User: The target is ribonuclease VapC: MKYLLDTNFCIALIEEREVPRQRLERALVEGSALYLSSLVLYELSYGIHKSRHPKTSRGRLDRYLHLFHEVLDFTSKDAEKAGEIRAKLEKAAKPIGPYDVLIAGQALARDMILVTANVREFERVPGLVYQDWERG

The starting minibinder is: DEEREARESIVRLYFNYFRKQDEDDDIDEDEKEYEDASGKLMNKKQIKAFLIRSLKKFNFSPTISRLVYKLYSLLSQ

Predicted structure:
Amino acid sequence: MKYLLDTNFCIALIEEREVPRQRLERALVEGSALYLSSLVLYELSYGIHKSRHPKTSRGRLDRYLHLFHEVLDFTSKDAEKAGEIRAKLEKAAKPIGPYDVLIAGQALARDMILVTANVREFERVPGLVYQDWERG
Amino acid sequence: DEEREARESIVRLYFNYFRKQDEDDDIDEDEKEYEDASGKLMNKKQIKAFLIRSLKKFNFSPTISRLVYKLYSLLSQ
Repeated sequence: MKYLLDTNFCIALIEEREVPRQRLERALVEGSALYLSSLVLYELSYGIHKSRHPKTSRGRLDRYLHLFHEVLDFTSKDAEKAGEIRAKLEKAAKPIGPYDVLIAGQALARDMILVTANVREFERVPGLVYQDWERG
Repeated sequence: DEEREARESIVRLYFNYFRKQDEDDDIDEDEKEYEDASGKLMNKKQIKAFLIRSLKKFNFSPTISRLVYKLYSLLSQ
């Protein structure tokens, strides 16, 4: 299983929330591959630099970076898929946020399961496989 | 099965290593104990031996192997 983690899930890990961490542990035990998008890393870096305790938050992020099979660059193939998805959603009058469509496009281009709690938005994306790891 | 139990302990020891590093105490690094998935307490020498035995016995996924090598490295500092 290949999992792409969204920003909010990564934040929950950094904040050491128990249910997300326990679900992550199960995925690791199953031998699943975890991936971090450079787009998510951008958002995590922004949050760390504006936080009250940036050194602590960075230290926690670094602990989790070792768990990832790869930190993915956002490539031209990811961009082409994201653009296709955005156009499809607009034609169906079901747009999602512009950042979210990039992540969904990357998950689709890479044949990965998106880990997200934002089910209502991502359920609109045709063919996207997603799981909510914050419900247990 | 025995391999799954080993995977569970490897993952649990990895996260418990960092939890223990966040504690502000006087305990010598060589004497610190970490809880595995079954509740057994292990010091760093016991964990390193367990990791080596597990690598010899099982053909782990890349994910688990990466954790084993990283945890072994951390305990060797």

Expert: Every structure and outcome here is a computed prediction, not a laboratory measurement.

User: Binder Arg7 touches target Val29 and hydrogen-bonds to its backbone, while binder Arg66 rests against target His69. Is the Arg7Leu/Arg66Leu variant predicted to gain or lose affinity?

Expert: It loses predicted affinity, so the starting design remains the parent sequence. Both leucines only graze their partners, and binder Thr63 loses its hydrogen bond to the target Ser32 backbone. Lost hydrogen bonds may be responsible, but the two replacements cannot be separated here.

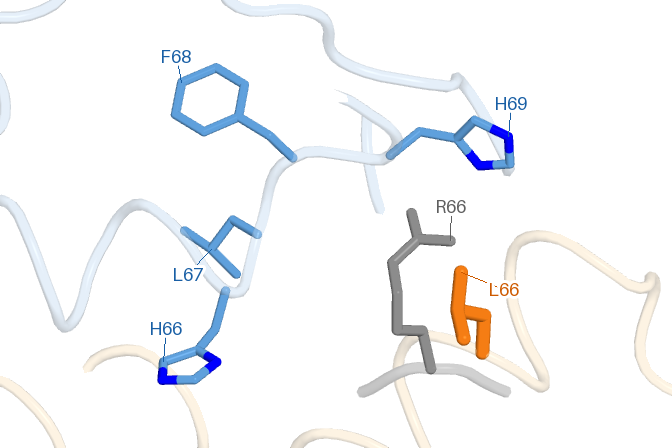
Arg66Leu is shown near target His66 through His69, with the old side chain gray, the new one orange and target residues blue. Throughout, dashed lines are the polar contacts of just the one model drawn; only those that persist from model to model count as bonds in the text.

User: Binder Phe18, in the first helix, contacts target Arg63. Following Phe18Leu, how does binding compare with the parent sequence?

Expert: It is predicted to bind better, and becomes the parent sequence. Leu18 reaches target Tyr64 and Leu67 as well as Arg63, and binder Asp22 gains a salt bridge to target Arg60. The smaller aliphatic side chain probably fits this helical surface better than a rigid ring.

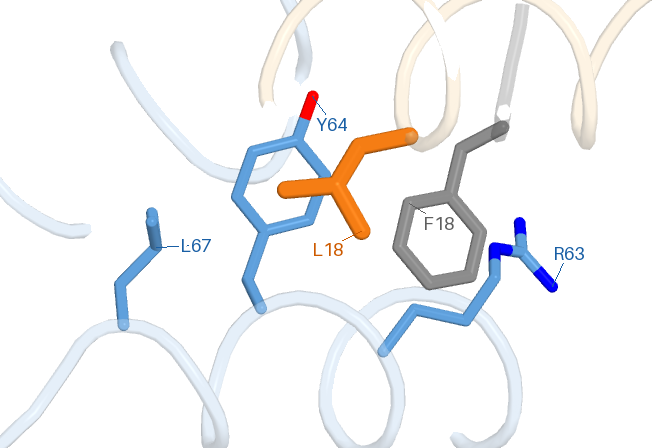
Phe18Leu is shown with target Arg63, Tyr64 and Leu67.

User: Binder Leu18 meets those three target residues, while Ser76, in the third helix, has no stable partner. True or false: Leu18Phe/Ser76Thr changes binding very little.

Expert: False; predicted binding deteriorates. Phe18 touches only target Arg63, the salt bridge to target Arg60 disappears, and Thr76 makes no lasting contact. Since this undoes the previous replacement, the ring is the likely cause.

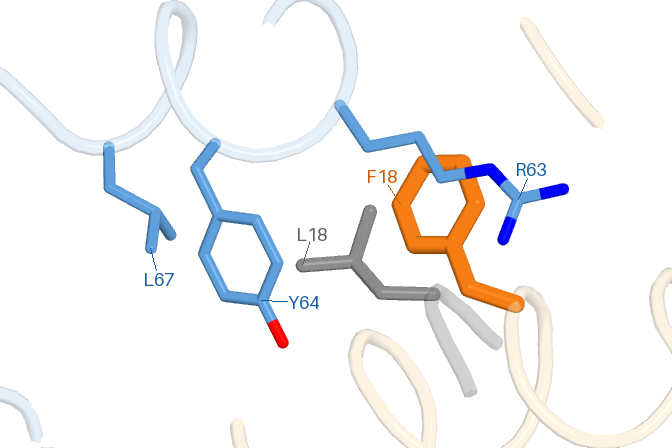
Leu18Phe is shown with target Arg63, Tyr64 and Leu67.

User: Binder Arg4, early in the first helix, lies against target Val29. Would Arg4Phe be preferred over the parent sequence?

Expert: No; neither is predicted to bind better, so Arg4 stays. Phenylalanine touches the same valine, suggesting that extra hydrophobicity adds little here.

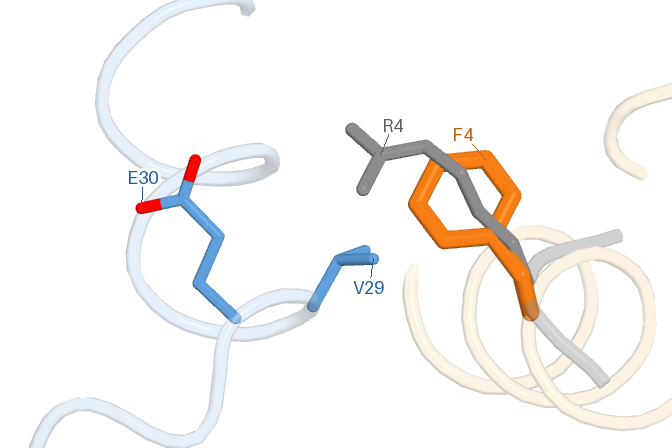
Arg4Phe is shown with target Val29 and Glu30.

User: Binder Arg12 forms a salt bridge with target Glu25, and binder loop residue Asp22 pairs with target Arg60 and Arg63. Each also sits near a like charge, target Arg21 and Glu16 respectively. Does Arg12Ala/Asp22Tyr gain or lose affinity?

Expert: It loses predicted affinity and is set aside. Ala12 scarcely reaches the target. Tyr22 contacts target Glu16 and hydrogen-bonds to target Arg63 and the Arg60 backbone. These contacts apparently fail to make up for the lost salt bridges, though either replacement could be responsible.

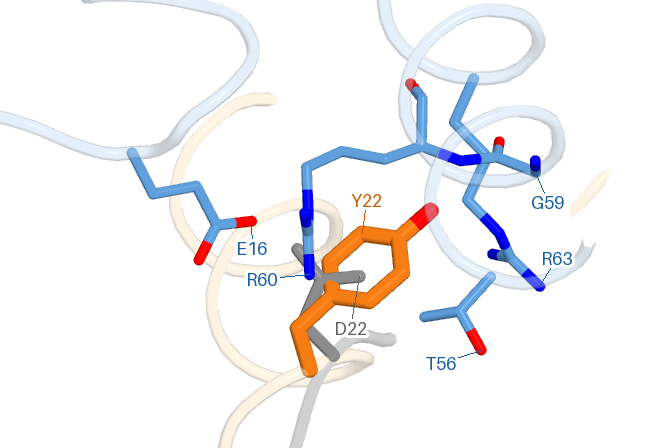
Asp22Tyr is shown with target Glu16, Arg60 and Arg63.

User: Back at binder Arg4, beside target Val29, how does Arg4Tyr compare with the parent sequence?

Expert: Modelled binding is comparable, and Arg4 again stays. Tyrosine keeps the valine contact, and its hydroxyl finds no new target partner.

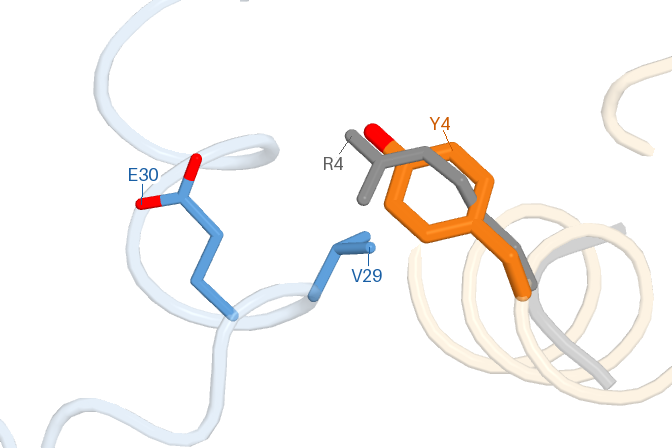
Arg4Tyr is shown with target Val29 and Glu30.

User: Binder Phe15 touches target Arg21, Leu24, Glu25, Leu28 and Leu67. In the third helix, binder Thr63 contacts target Leu28, Gly31 and Ser32, hydrogen-bonding to the backbone of the last two. True or false: Phe15Val/Thr63Asn changes binding very little.

Expert: False; predicted binding improves, and both replacements enter the parent sequence. Val15 touches just target Arg21 and Glu25, while Asn63 retains the contact and hydrogen bond with target Gly31. Elsewhere, binder Tyr14 gains a hydrogen bond to the target His66 backbone, and the backbone of binder Leu18 gains one to target Arg63. Removing the ring may let the helix settle differently, but neither replacement can be credited alone.

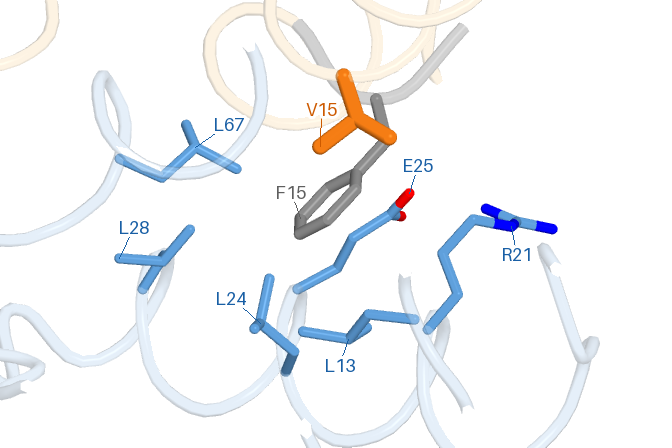
Phe15Val is shown with target Arg21, Leu24, Glu25, Leu28 and Leu67.

User: Binder Pro62, in the third helix, makes no persistent target contact. Would Pro62Asp be preferred?

Expert: No; the predictions favor neither, so proline stays. Aspartate also remains clear of the target, which probably explains the indifference.

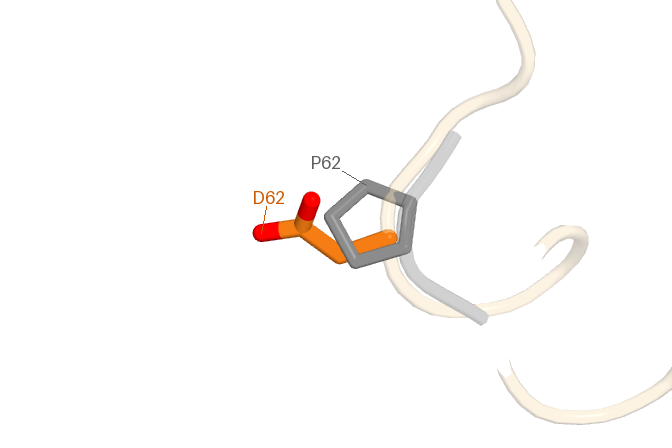
Pro62Asp is shown with no target residue near enough to draw.

User: Binder Val11 sits against target Glu25, Leu28 and Val29. Does Val11Leu gain or lose affinity?

Expert: It loses a great deal of predicted affinity, so valine stays. Leucine touches the same three residues, while the backbone hydrogen bond to target Arg63 shifts from binder Leu18 to Gln21. The contacts alone do not explain so large a loss, but a longer side chain may displace a closely seated helix.

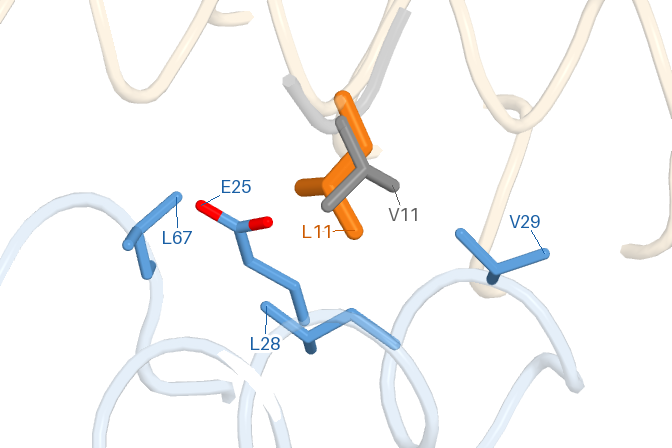
Val11Leu is shown with target Glu25, Leu28, Val29 and Leu67.

User: Binder Ile64, in the third helix, contacts target Val29 and Gly31. Following Ile64Trp, how does binding compare?

Expert: It is predicted to bind worse than the parent sequence, which is kept. Trp64 touches target Val29 and hydrogen-bonds to the Leu28 and Val29 backbone. However, binder Asn63 loses its packing against target Gly31, as does binder Leu67 against target Leu28. The bulky indole may hold its neighbors away.

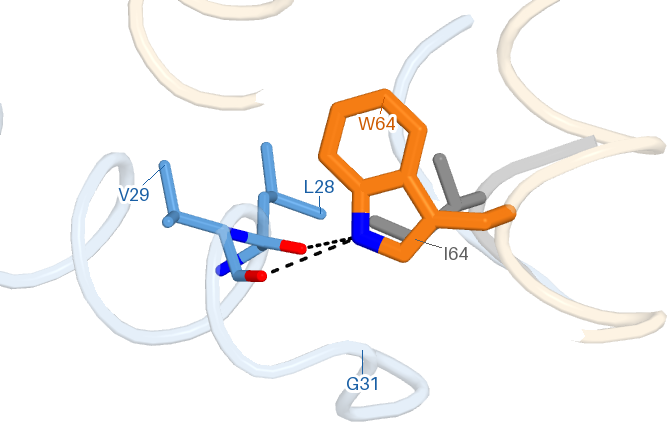
Ile64Trp is shown with target Leu28, Val29 and Gly31.

User: Binder loop residue Gln21 leans on target Arg63. True or false: Gln21Glu changes binding very little.

Expert: True, as modelled, and the parent sequence stands. Glu21 touches the same arginine without forming a salt bridge, which may be why the charge adds little. Binder Asn16 gains a hydrogen bond to target Arg21, with no evident benefit.

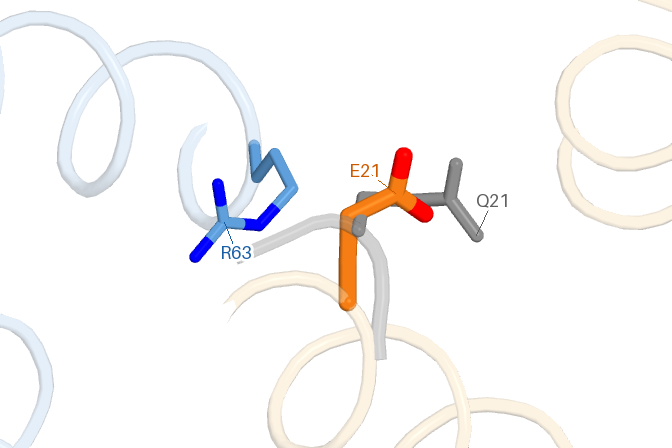
Gln21Glu is shown with target Arg63.

User: Binder Leu18 now touches target Arg63, His66 and Leu67, and its backbone hydrogen-bonds to that arginine. Would Leu18Phe be preferred in this setting?

Expert: No, the parent sequence is predicted to bind far better. Phe18 still meets target Arg63 and His66, but loses target Leu67 and the hydrogen bond. Binder Leu74 also leaves target His66. This single replacement strengthens the inference that the ring fits poorly here.

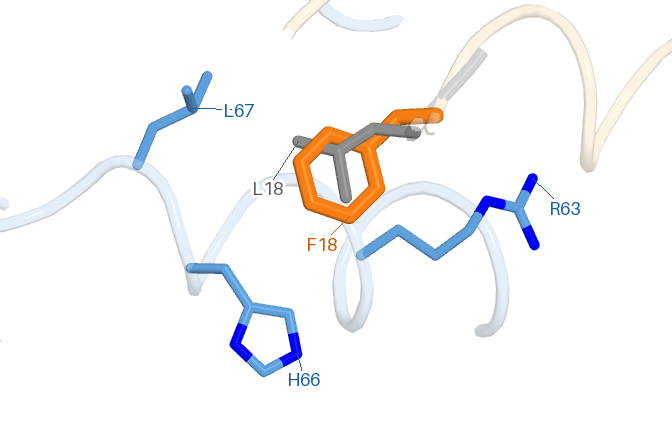
Leu18Phe is shown with target Arg63, His66 and Leu67.

User: Binder Arg4 now only brushes target Val29. Does Arg4Lys gain or lose affinity?

Expert: Neither; predicted affinity is conserved, and arginine is retained. Lysine has no consistent target contact, which fits a position at the edge of the interface.

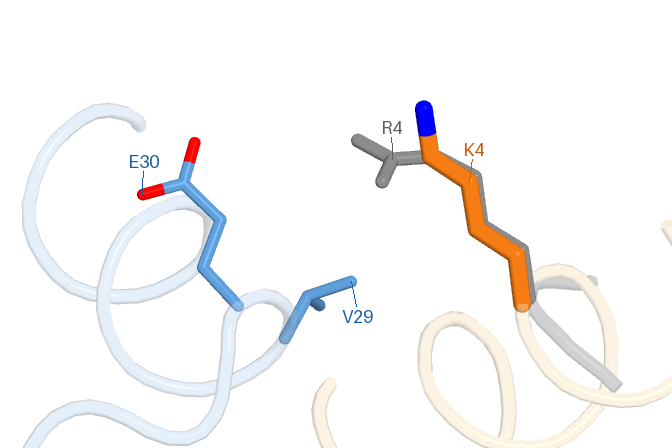
Arg4Lys is shown with target Val29 and Glu30.

User: Binder Leu18 lies against target Arg63, His66 and Leu67, and binder Asp22 forms salt bridges with target Arg60 and Arg63. How does Leu18Gln/Asp22Gln compare with the parent sequence?

Expert: It is expected to bind far worse and is dropped. Gln18 touches target Arg63 and hydrogen-bonds to its backbone, but loses the other two partners. Gln22 touches both arginines and hydrogen-bonds to target Arg60, without salt bridges. Lost hydrophobic packing, lost charge pairing or both could account for the decline.

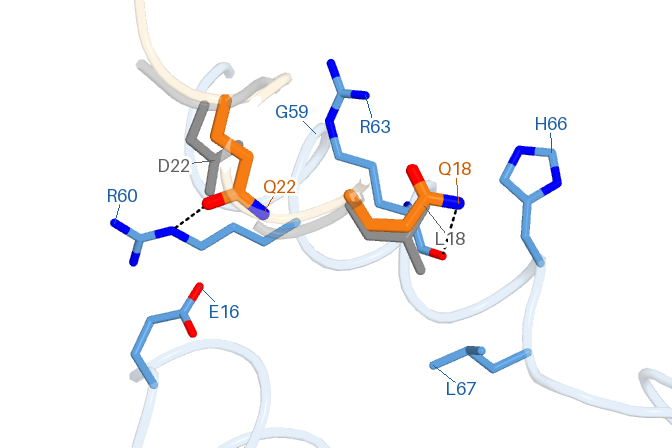
Leu18Gln/Asp22Gln is shown with target Glu16, Arg60, Arg63, His66 and Leu67.

User: Binder Arg66 touches target His69 and hydrogen-bonds to its backbone, while binder Leu67 meets target Leu28. True or false: Arg66Ala/Leu67Val changes binding very little.

Expert: True; computed binding is similar, and the parent sequence is unchanged. Neither smaller residue keeps a stable target contact. The old contacts may be dispensable, or offset by new ones, such as a hydrogen bond from binder Arg19 to the target Arg17 backbone.

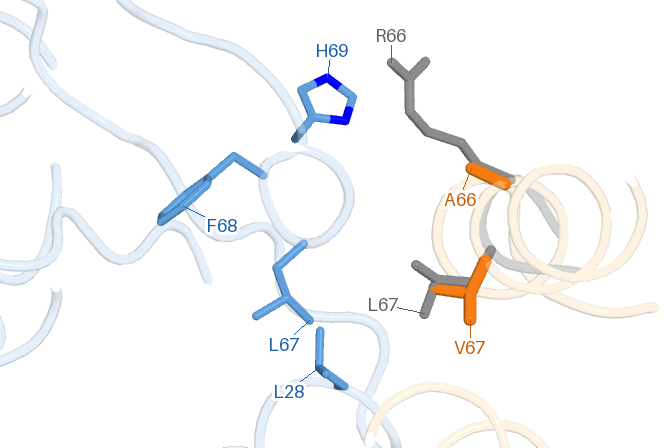
Arg66Ala/Leu67Val is shown with target Leu28, Leu67, Phe68 and His69.

User: Binder Tyr14 contacts target His66 and Leu67 and hydrogen-bonds to the histidine's backbone, while binder Gln21 touches target Arg63. Would Tyr14Leu/Gln21Glu be preferred?

Expert: Yes, it is predicted to bind better, and both replacements are kept. Leu14 touches only target Leu67, and Glu21 has no regular partner. Binder Leu18 trades packing against target Arg63 for Tyr64, and binder Asn16 and Lys70 gain hydrogen bonds to target Arg21 and His66 respectively. Because Gln21Glu alone changes little, Tyr14Leu probably drives the gain, perhaps by giving its neighbors room, although the two could cooperate.

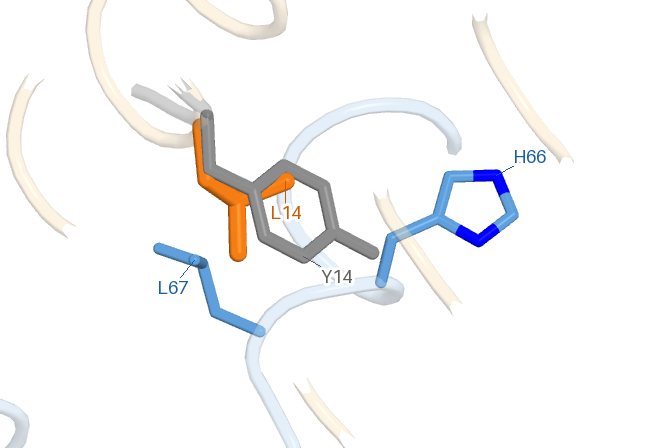
Tyr14Leu is shown with target His66 and Leu67.

User: Which design is best overall?

Expert: The Tyr14Leu/Phe15Val/Phe18Leu/Gln21Glu/Thr63Asn variant is predicted to bind far better than the start, with a confidently modelled interface.

Its sequence is: DEEREARESIVRLLVNYLRKEDEDDDIDEDEKEYEDASGKLMNKKQIKAFLIRSLKKFNFSPNISRLVYKLYSLLSQ

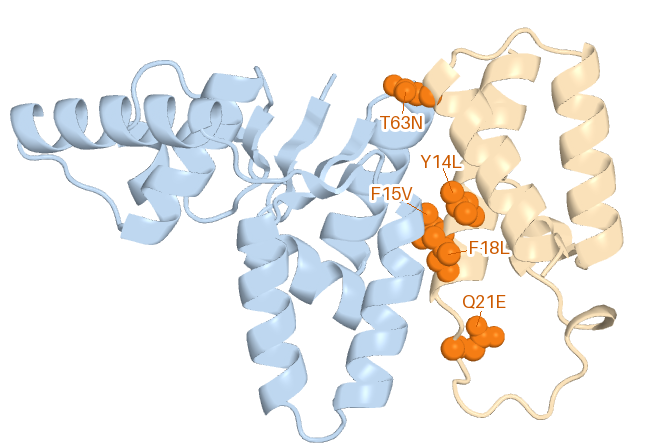
The final complex is shown with the target pale blue, the binder pale orange and side chains that differ from the start as orange spheres.

User: What does this target want from a binder?

Expert: The predictions favor compact aliphatic side chains along the binder's first helix: Val11 against target Glu25, Leu28 and Val29, Leu14 against target Leu67, and Leu18 against target Tyr64, His66 and Leu67. The evidence is clearest at positions 11 and 18. Binder Val15, beside target Arg21, and binder Asn63, hydrogen-bonded to the target Gly31 backbone, are supported only as a pair.

Around this core, they favor keeping charged residues: binder Arg7 at the target Val29 backbone, binder Arg12 opposite target Glu25, and binder Asp22. That support comes from double replacements, and Asp22's salt bridges are absent from the final model. Binder positions 4, 21, 62, 66 and 67 tolerate the replacements tried, apart from the unresolved Arg66Leu.

The predictions disfavor leucine at binder position 11, phenylalanine at 18, tryptophan at 64, and glutamines at 18 and 22 together. On this surface, a side chain's fit appears to matter more than its bulk or how many residues it touches.